The binding site on the arsenate-mycothiol transferase ArsC2, from unclassified Candidatus Heimdallarchaeota, poses a problem of mixed chemistry. Much of it is polar loop, with acidic and basic side chains close together and only a few hydrophobic ones among them. A binder has to replace the water around these groups with suitable partners while still burying some nonpolar surface.

Target sequence: MNKQQILFLCSHNSARSIMAEALTNHFLSDKFEAQSAGIEKTQVRSKTKIVLEELGINSSKLYSKHLNDFVQKEIDHVVTVCDFANEFCPTFPKAKNFHHWSFPDPSKFEGTDEEVENYYRKIRDEIKDKILSFGKNF

The starting design is a 66-residue minibinder that meets the site with two helices.

Starting sequence: NRQERLERARARAIRMLGDAIGRYLEARRKAAERGMTDDAREDIRIERLAVEYWLRRLIRVLRAMQ

In silico complex, binder last:
Amino acid sequence: MNKQQILFLCSHNSARSIMAEALTNHFLSDKFEAQSAGIEKTQVRSKTKIVLEELGINSSKLYSKHLNDFVQKEIDHVVTVCDFANEFCPTFPKAKNFHHWSFPDPSKFEGTDEEVENYYRKIRDEIKDKILSFGKNF
Amino acid sequence: NRQERLERARARAIRMLGDAIGRYLEARRKAAERGMTDDAREDIRIERLAVEYWLRRLIRVLRAMQ
């Protein structure tokens, strides 16, 4: 039984695509092997790590990657999680399926530290709901 | 062909570098207005990394075109 290979893409690979990778590997590891990357290699945001660790996910192995590391790989699903990545993503010639799941960028939310952190949780939970719903088809 | 792919790569790198520089400058402007908090430092650092990535990418493409 082969796990489905899924790659999540966003601009910075610092929040949304990291969340999608981590949540998929945590909740759907029986069906998927997930990775994430960005158009730009940067770093994982602190609040991304905080809200994932609240669910028992070890954030120490999460890191920002560039999508060129994956362009030549055989991937069952390529998923863009922000509008910018969907518009500017290069072709993945060995990818089987493409999906676009738009989520707001939590790093642009303005508020107190607690309000911003709560917004990261909200986006985490929206992503979690989407991956669980997607995973029902496999 | 190869030449056309390199020209598109250069054009993309120039546009993406410009966009990253804009985001970097906006992050610094917000920090100047609101204070240099830990979140502001993280925003600036992330956009600086994006600028550095596209600058290195552009240099690599230009060298390949020589």

All structures and outcomes here are computed rather than measured, with the effect of each swap inferred from a prediction of the interface.

## Lys30Glu/Asp43Glu

Binder Lys30, on the first helix, forms a salt bridge with target Glu110, and binder Asp43, on the second, forms one with target Arg45. Swapping both for glutamate seems to hurt predicted binding relative to the start. The mutant cannot be placed reliably on the target. Glu30 may repel the lysine's former partner, and Glu43 may be too long for the existing bridge, but the two effects cannot be separated.

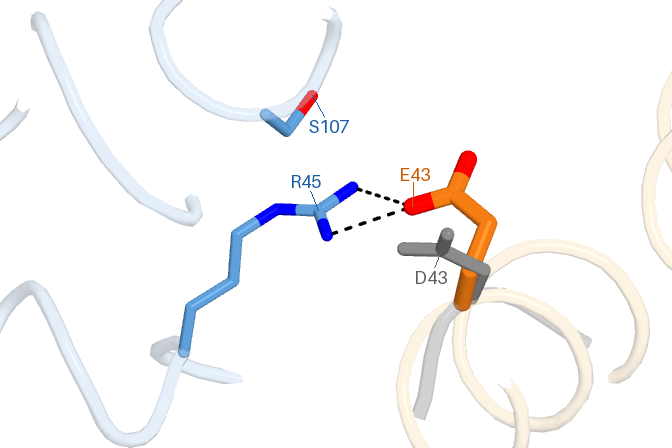
Asp43Glu beside target Arg45 and Ser107, with the old side chain in gray, the new one in orange and target residues in blue. Throughout, dashed lines are the polar contacts of just the one model drawn; only those that persist from model to model count as bonds in the text.

## Asp39Trp

On the binder's second helix, Asp39 pairs with target Lys47 but also lies near the like charge of target Asp113. After Asp39Trp, the binder is predicted to hold on about as tightly as the starting design, which stays in place. The tryptophan rests against Lys47, while binder Ile46 loses contact with target His12. New packing and relief from repulsion may roughly offset what is lost.

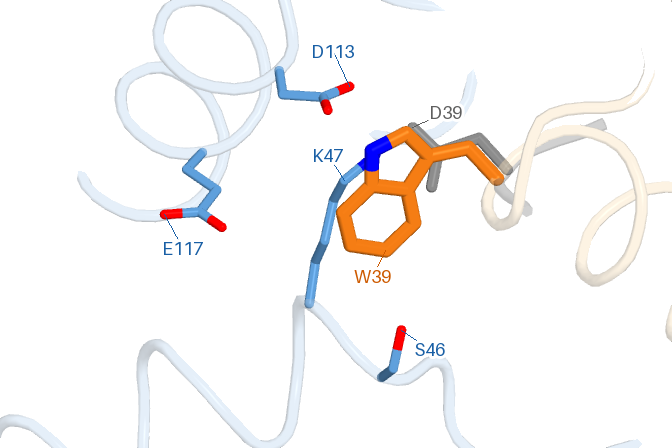
Asp39Trp with target Ser46, Lys47, Asp113 and Glu117.

## Ile46Ser/Leu49Pro

In the middle of the second helix, binder Ile46 nestles against target His12, Thr42, Gln43 and Arg45, and binder Leu49 also covers Thr42 and Gln43. Under Ile46Ser/Leu49Pro, predicted binding is far worse than at the start, and no dependable bound arrangement emerges. Serine offers little nonpolar surface and proline tends to disrupt a helix, so either could be responsible.

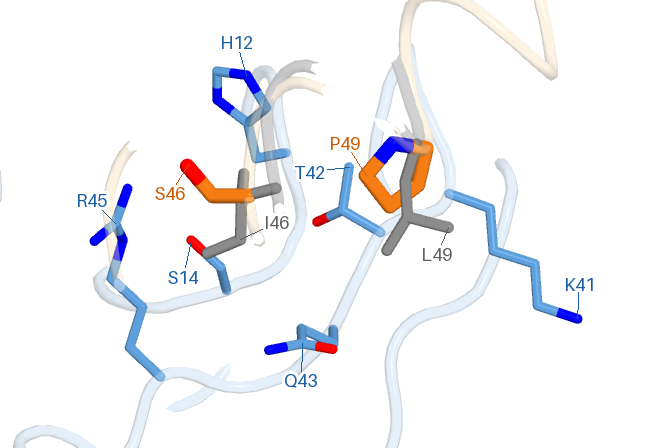
Ile46Ser/Leu49Pro laid onto the earlier pose, with target His12, Ser14, Lys41, Thr42, Gln43 and Arg45.

## Met16Gly

Binder Met16, on the first helix, lies against target Phe84. Replacing it with glycine seems to help predicted binding greatly, and this mutant becomes the best design so far. Gly16 only grazes target Phe88, but binder Trp54 now packs against that ring. Removing the methionine plausibly lets the binder settle so that the two aromatic groups meet.

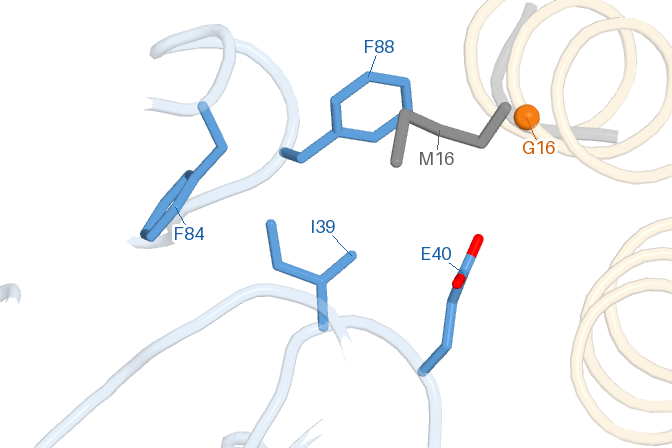
Met16Gly with target Ile39, Glu40, Phe84 and Phe88.

## Tyr53Ser

With Gly16 in place, binder Tyr53 on the second helix leans on target Glu40 and His66. After Tyr53Ser, the binder is expected to grip far more tightly than the best design so far, and the swap is carried forward. Ser53 touches target Glu40 and Lys41 and hydrogen-bonds to the Lys41 backbone, while binder Arg15 stops packing against target Phe88. A short polar side chain probably suits this loop because it can reach the main chain at close range.

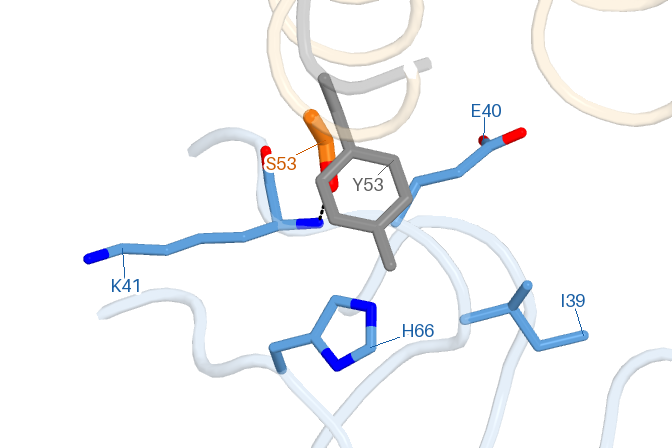
Tyr53Ser with target Ile39, Glu40, Lys41 and His66.

## Ile46Thr

In the Met16Gly/Tyr53Ser design, binder Ile46 still sits among target His12, Thr42, Gln43 and Arg45. Under Ile46Thr, modelled binding is far worse. The binder docks differently, and of those partners the threonine keeps only His12. Threonine is branched like isoleucine but smaller and more polar, which suggests that nonpolar bulk here holds the helix in position.

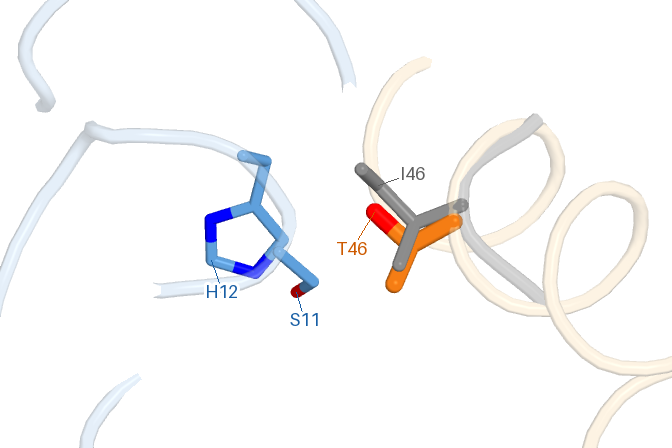
Ile46Thr with target Ser11 and His12, the old binder laid onto the new pose.

## Arg34Leu/Asp43Leu

Binder Arg34, late in the first helix, makes a salt bridge to target Glu110, as binder Asp43 does to target Arg45. Putting leucine at both positions seems to hurt predicted binding severely compared with the best design so far. The mutant's placement is too uncertain to assign contacts. Leucine can sustain neither charge pair, though this mutant alone does not show which matters more.

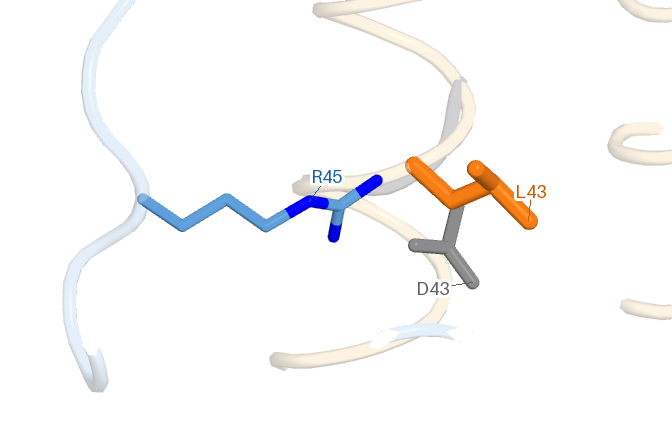
Asp43Leu laid onto the earlier pose, beside target Arg45.

## Asp43Val

This swap changes only binder Asp43, the salt-bridge partner of target Arg45. After Asp43Val, the binder is predicted to hold on far more loosely than the best design so far, and it finds no well-defined position. The likely cause is the missing carboxylate, although valine's poor fit to helices may add to the cost.

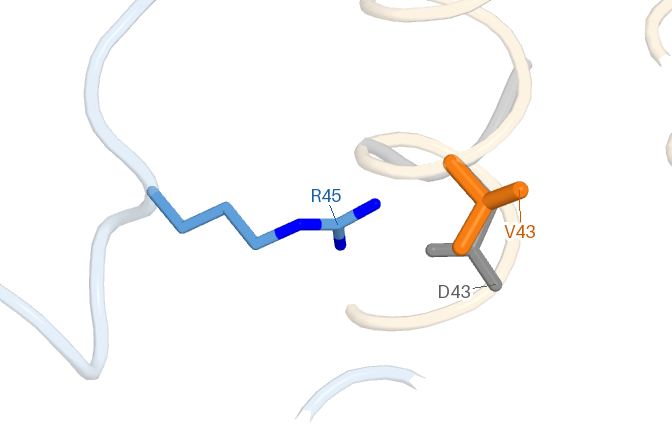
Asp43Val superimposed on the earlier pose, beside target Arg45.

## Glu42Arg/Glu47Leu

On the second helix, binder Glu42 lies along target Arg45, pairs with its charge and hydrogen-bonds to both the backbone and side chain of target Ser46. Binder Glu47 hydrogen-bonds to target His12. Under Glu42Arg/Glu47Leu, computed binding is far worse than for the best design so far, with no trustworthy model of the complex. An arginine would face another positive charge and a leucine side chain cannot hydrogen-bond, so both may contribute.

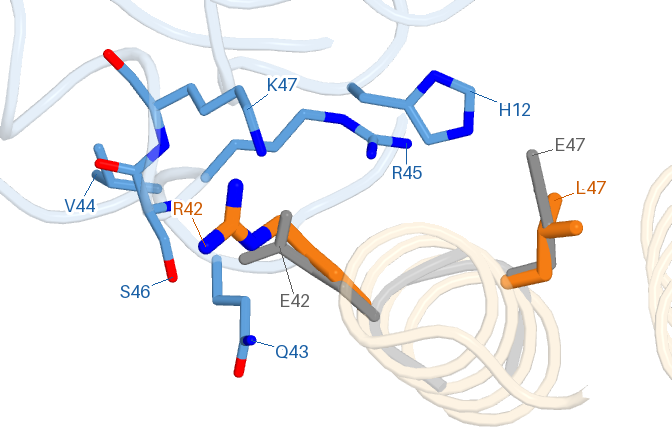
Glu42Arg/Glu47Leu laid onto the earlier pose, with target His12, Gln43, Val44, Arg45, Ser46 and Lys47.

## Arg12Phe/Trp54Leu

Binder Arg12, on the first helix, just brushes target Glu87 and Phe88. Binder Trp54, on the second, packs against target Ile39, Glu40 and Phe88 and hydrogen-bonds to Glu40. Together the swaps seem to hurt predicted binding badly relative to the best design so far.

Phe12 meets target Phe84 and Phe88, but Leu54 touches only Glu40. Binder Lys30 regains its bridge to target Glu110, while binder Arg23 and Glu42 lose theirs to target Glu40 and Arg45, and binder Ile46 leaves target His12. The new aromatic contacts apparently cannot offset these losses, which cannot be assigned to either swap alone.

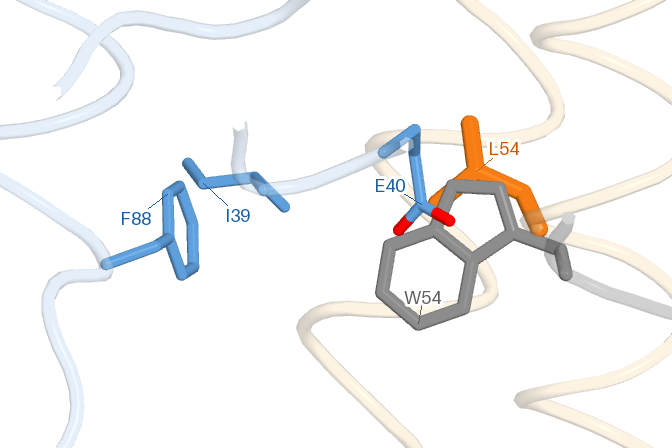
Trp54Leu with target Ile39, Glu40 and Phe88.

## Ala50Leu

Binder Ala50, on the second helix, sits against target Glu40. After Ala50Leu, the modelled hold is far looser than that of the best design so far. Leucine reaches target His12 as well as Glu40, binder Arg12 and Arg15 gain packing against target Phe88, and binder Asp19 meets target Phe84. However, binder Arg23 and Glu42 lose their salt bridges, and binder Leu49 parts from target Gln43. The larger side chain probably acts as a wedge, tilting the binder away from more valuable contacts.

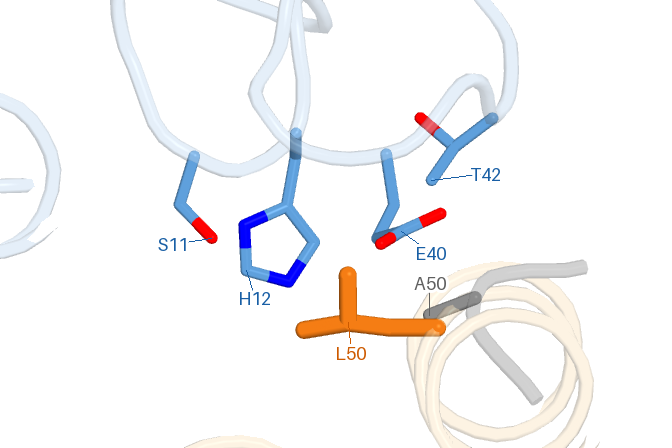
Ala50Leu with target Ser11, His12, Glu40 and Thr42.

## Asp43Trp/Trp54Asn

Binder Asp43 pairs with target Arg45, while binder Trp54 spans target Ile39, Glu40 and Phe88. Under Asp43Trp/Trp54Asn, predicted binding falls far below that of the best design so far. Trp43 finds no consistent partner, and Asn54 keeps a hydrogen bond to Glu40 without the packing. Binder Glu42 also loses its bridge to target Arg45, and binder Ile46 and Glu47 lose their contacts with target His12. The swaps likely weaken two separate anchors at once.

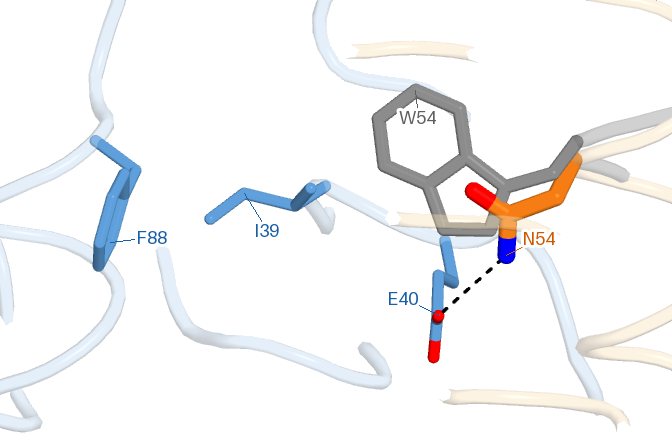
Trp54Asn with target Ile39, Glu40 and Phe88.

## Ile46Phe/Trp54Arg

Binder Ile46 fits among target His12, Thr42, Gln43 and Arg45, and binder Trp54 covers target Ile39, Glu40 and Phe88. This pair of swaps seems to hurt computed binding heavily against the best design so far, and leaves the docking unresolved. Phenylalanine may be too bulky for its space, and arginine may be a poor substitute for a broad ring, but there are no contacts to confirm either idea.

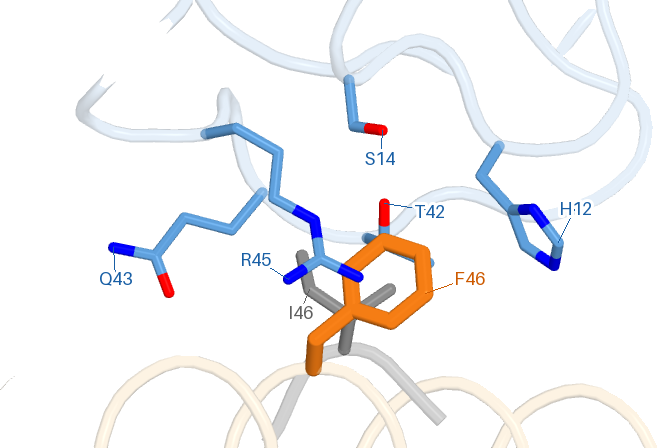
Ile46Phe with target His12, Ser14, Thr42, Gln43 and Arg45.

## Arg34Leu

Here binder Arg34, the partner of target Glu110, is swapped on its own. After Arg34Leu, the binder is predicted to hold on more loosely than the best design so far. Leu34 makes no lasting contact with the target, so the salt bridge appears useful. The drop is smaller than with Arg34Leu/Asp43Leu, implying that the swap at 43 adds its own cost in that mutant.

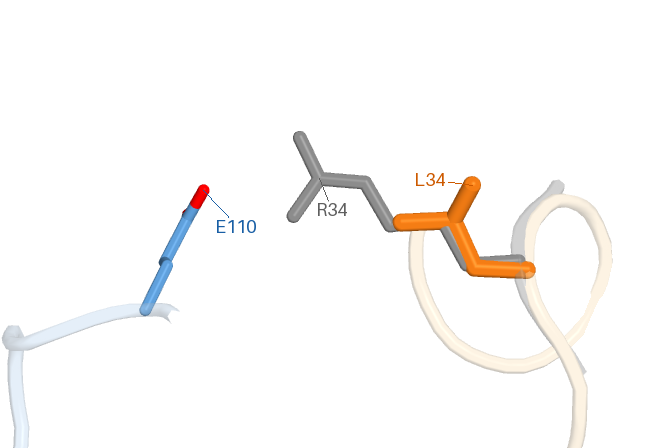
Arg34Leu beside target Glu110.

## Trp54Lys

This mutant changes only binder Trp54, which packs against target Ile39, Glu40 and Phe88 and donates a hydrogen bond to Glu40. Under Trp54Lys, expected binding is far worse than for the best design so far. Lys54 lies against Glu40 and forms a salt bridge with it, and binder Lys30 pairs with target Glu110. Binder Arg15 loses a bridge to target Glu87, and binder Ser53 loses its bond to the target Lys41 backbone. A matching charge apparently cannot replace the ring's broad packing.

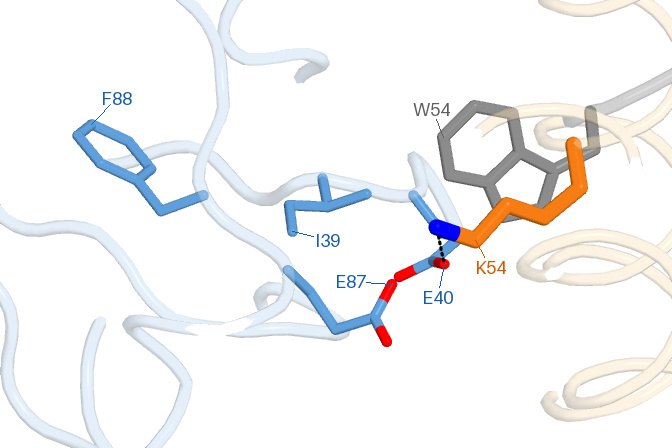
Trp54Lys with target Ile39, Glu40, Glu87 and Phe88.

## Arg45Glu/Arg57Glu

On the second helix, the binder's own Arg45 rests on target Gln43, and binder Arg57 only skims target Asn68. Turning both into glutamate seems to help predicted binding over the best design so far, and both swaps are kept. Glu45 hardly reaches Gln43, Glu57 hydrogen-bonds to Asn68, and binder Arg12 now packs against target Glu87 and Phe88. The gain could come from these contacts or from the more negative helix, and neither swap can be credited alone.

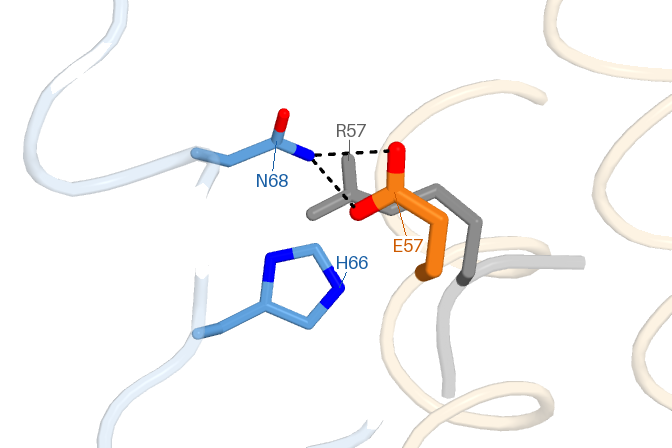
Arg57Glu with target His66 and Asn68.

## The resulting design and what the target favors

The best design overall is Met16Gly/Arg45Glu/Tyr53Ser/Arg57Glu. Its interface is modelled with confidence, and its predicted binding is far better than that of the start.

Final sequence: NRQERLERARARAIRGLGDAIGRYLEARRKAAERGMTDDAREDIEIERLAVESWLRELIRVLRAMQ

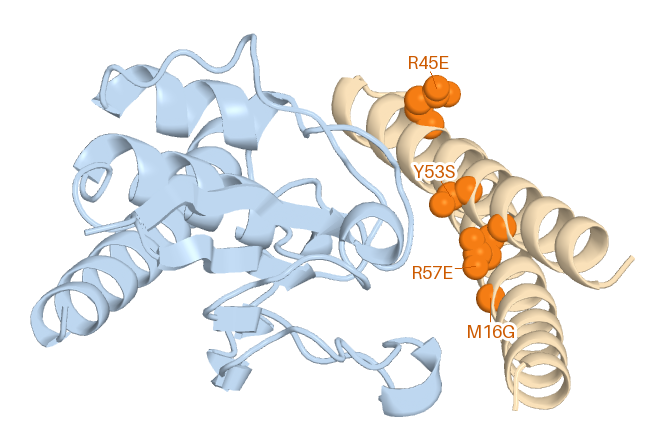
The whole final complex, with the target in pale blue, the binder in pale orange and the side chains that differ from the start as orange spheres.

The predictions favor an interface carried mainly by the binder's second helix. Binder Glu42 and Asp43 supply acidic partners for target Arg45, binder Ile46 gives nonpolar bulk against the loops, and binder Trp54 lays a broad ring across target Ile39, Glu40 and Phe88. Single swaps support the roles of 43, 46 and 54, whereas Glu42 and Glu47 are tested only together. On the first helix, arginine is favored at 34, opposite target Glu110.

Around these anchors, the predictions prefer small binder residues: glycine at 16, alanine at 50 and serine at 53, where it can bond to the target's backbone. Glutamates at binder 45 and 57 are favored as a pair, and binder 39 accepts either aspartate or tryptophan. They argue against removing the acid at 43, placing a small polar residue at 46, adding bulk at 50, or giving up the tryptophan at 54, even in exchange for a salt bridge.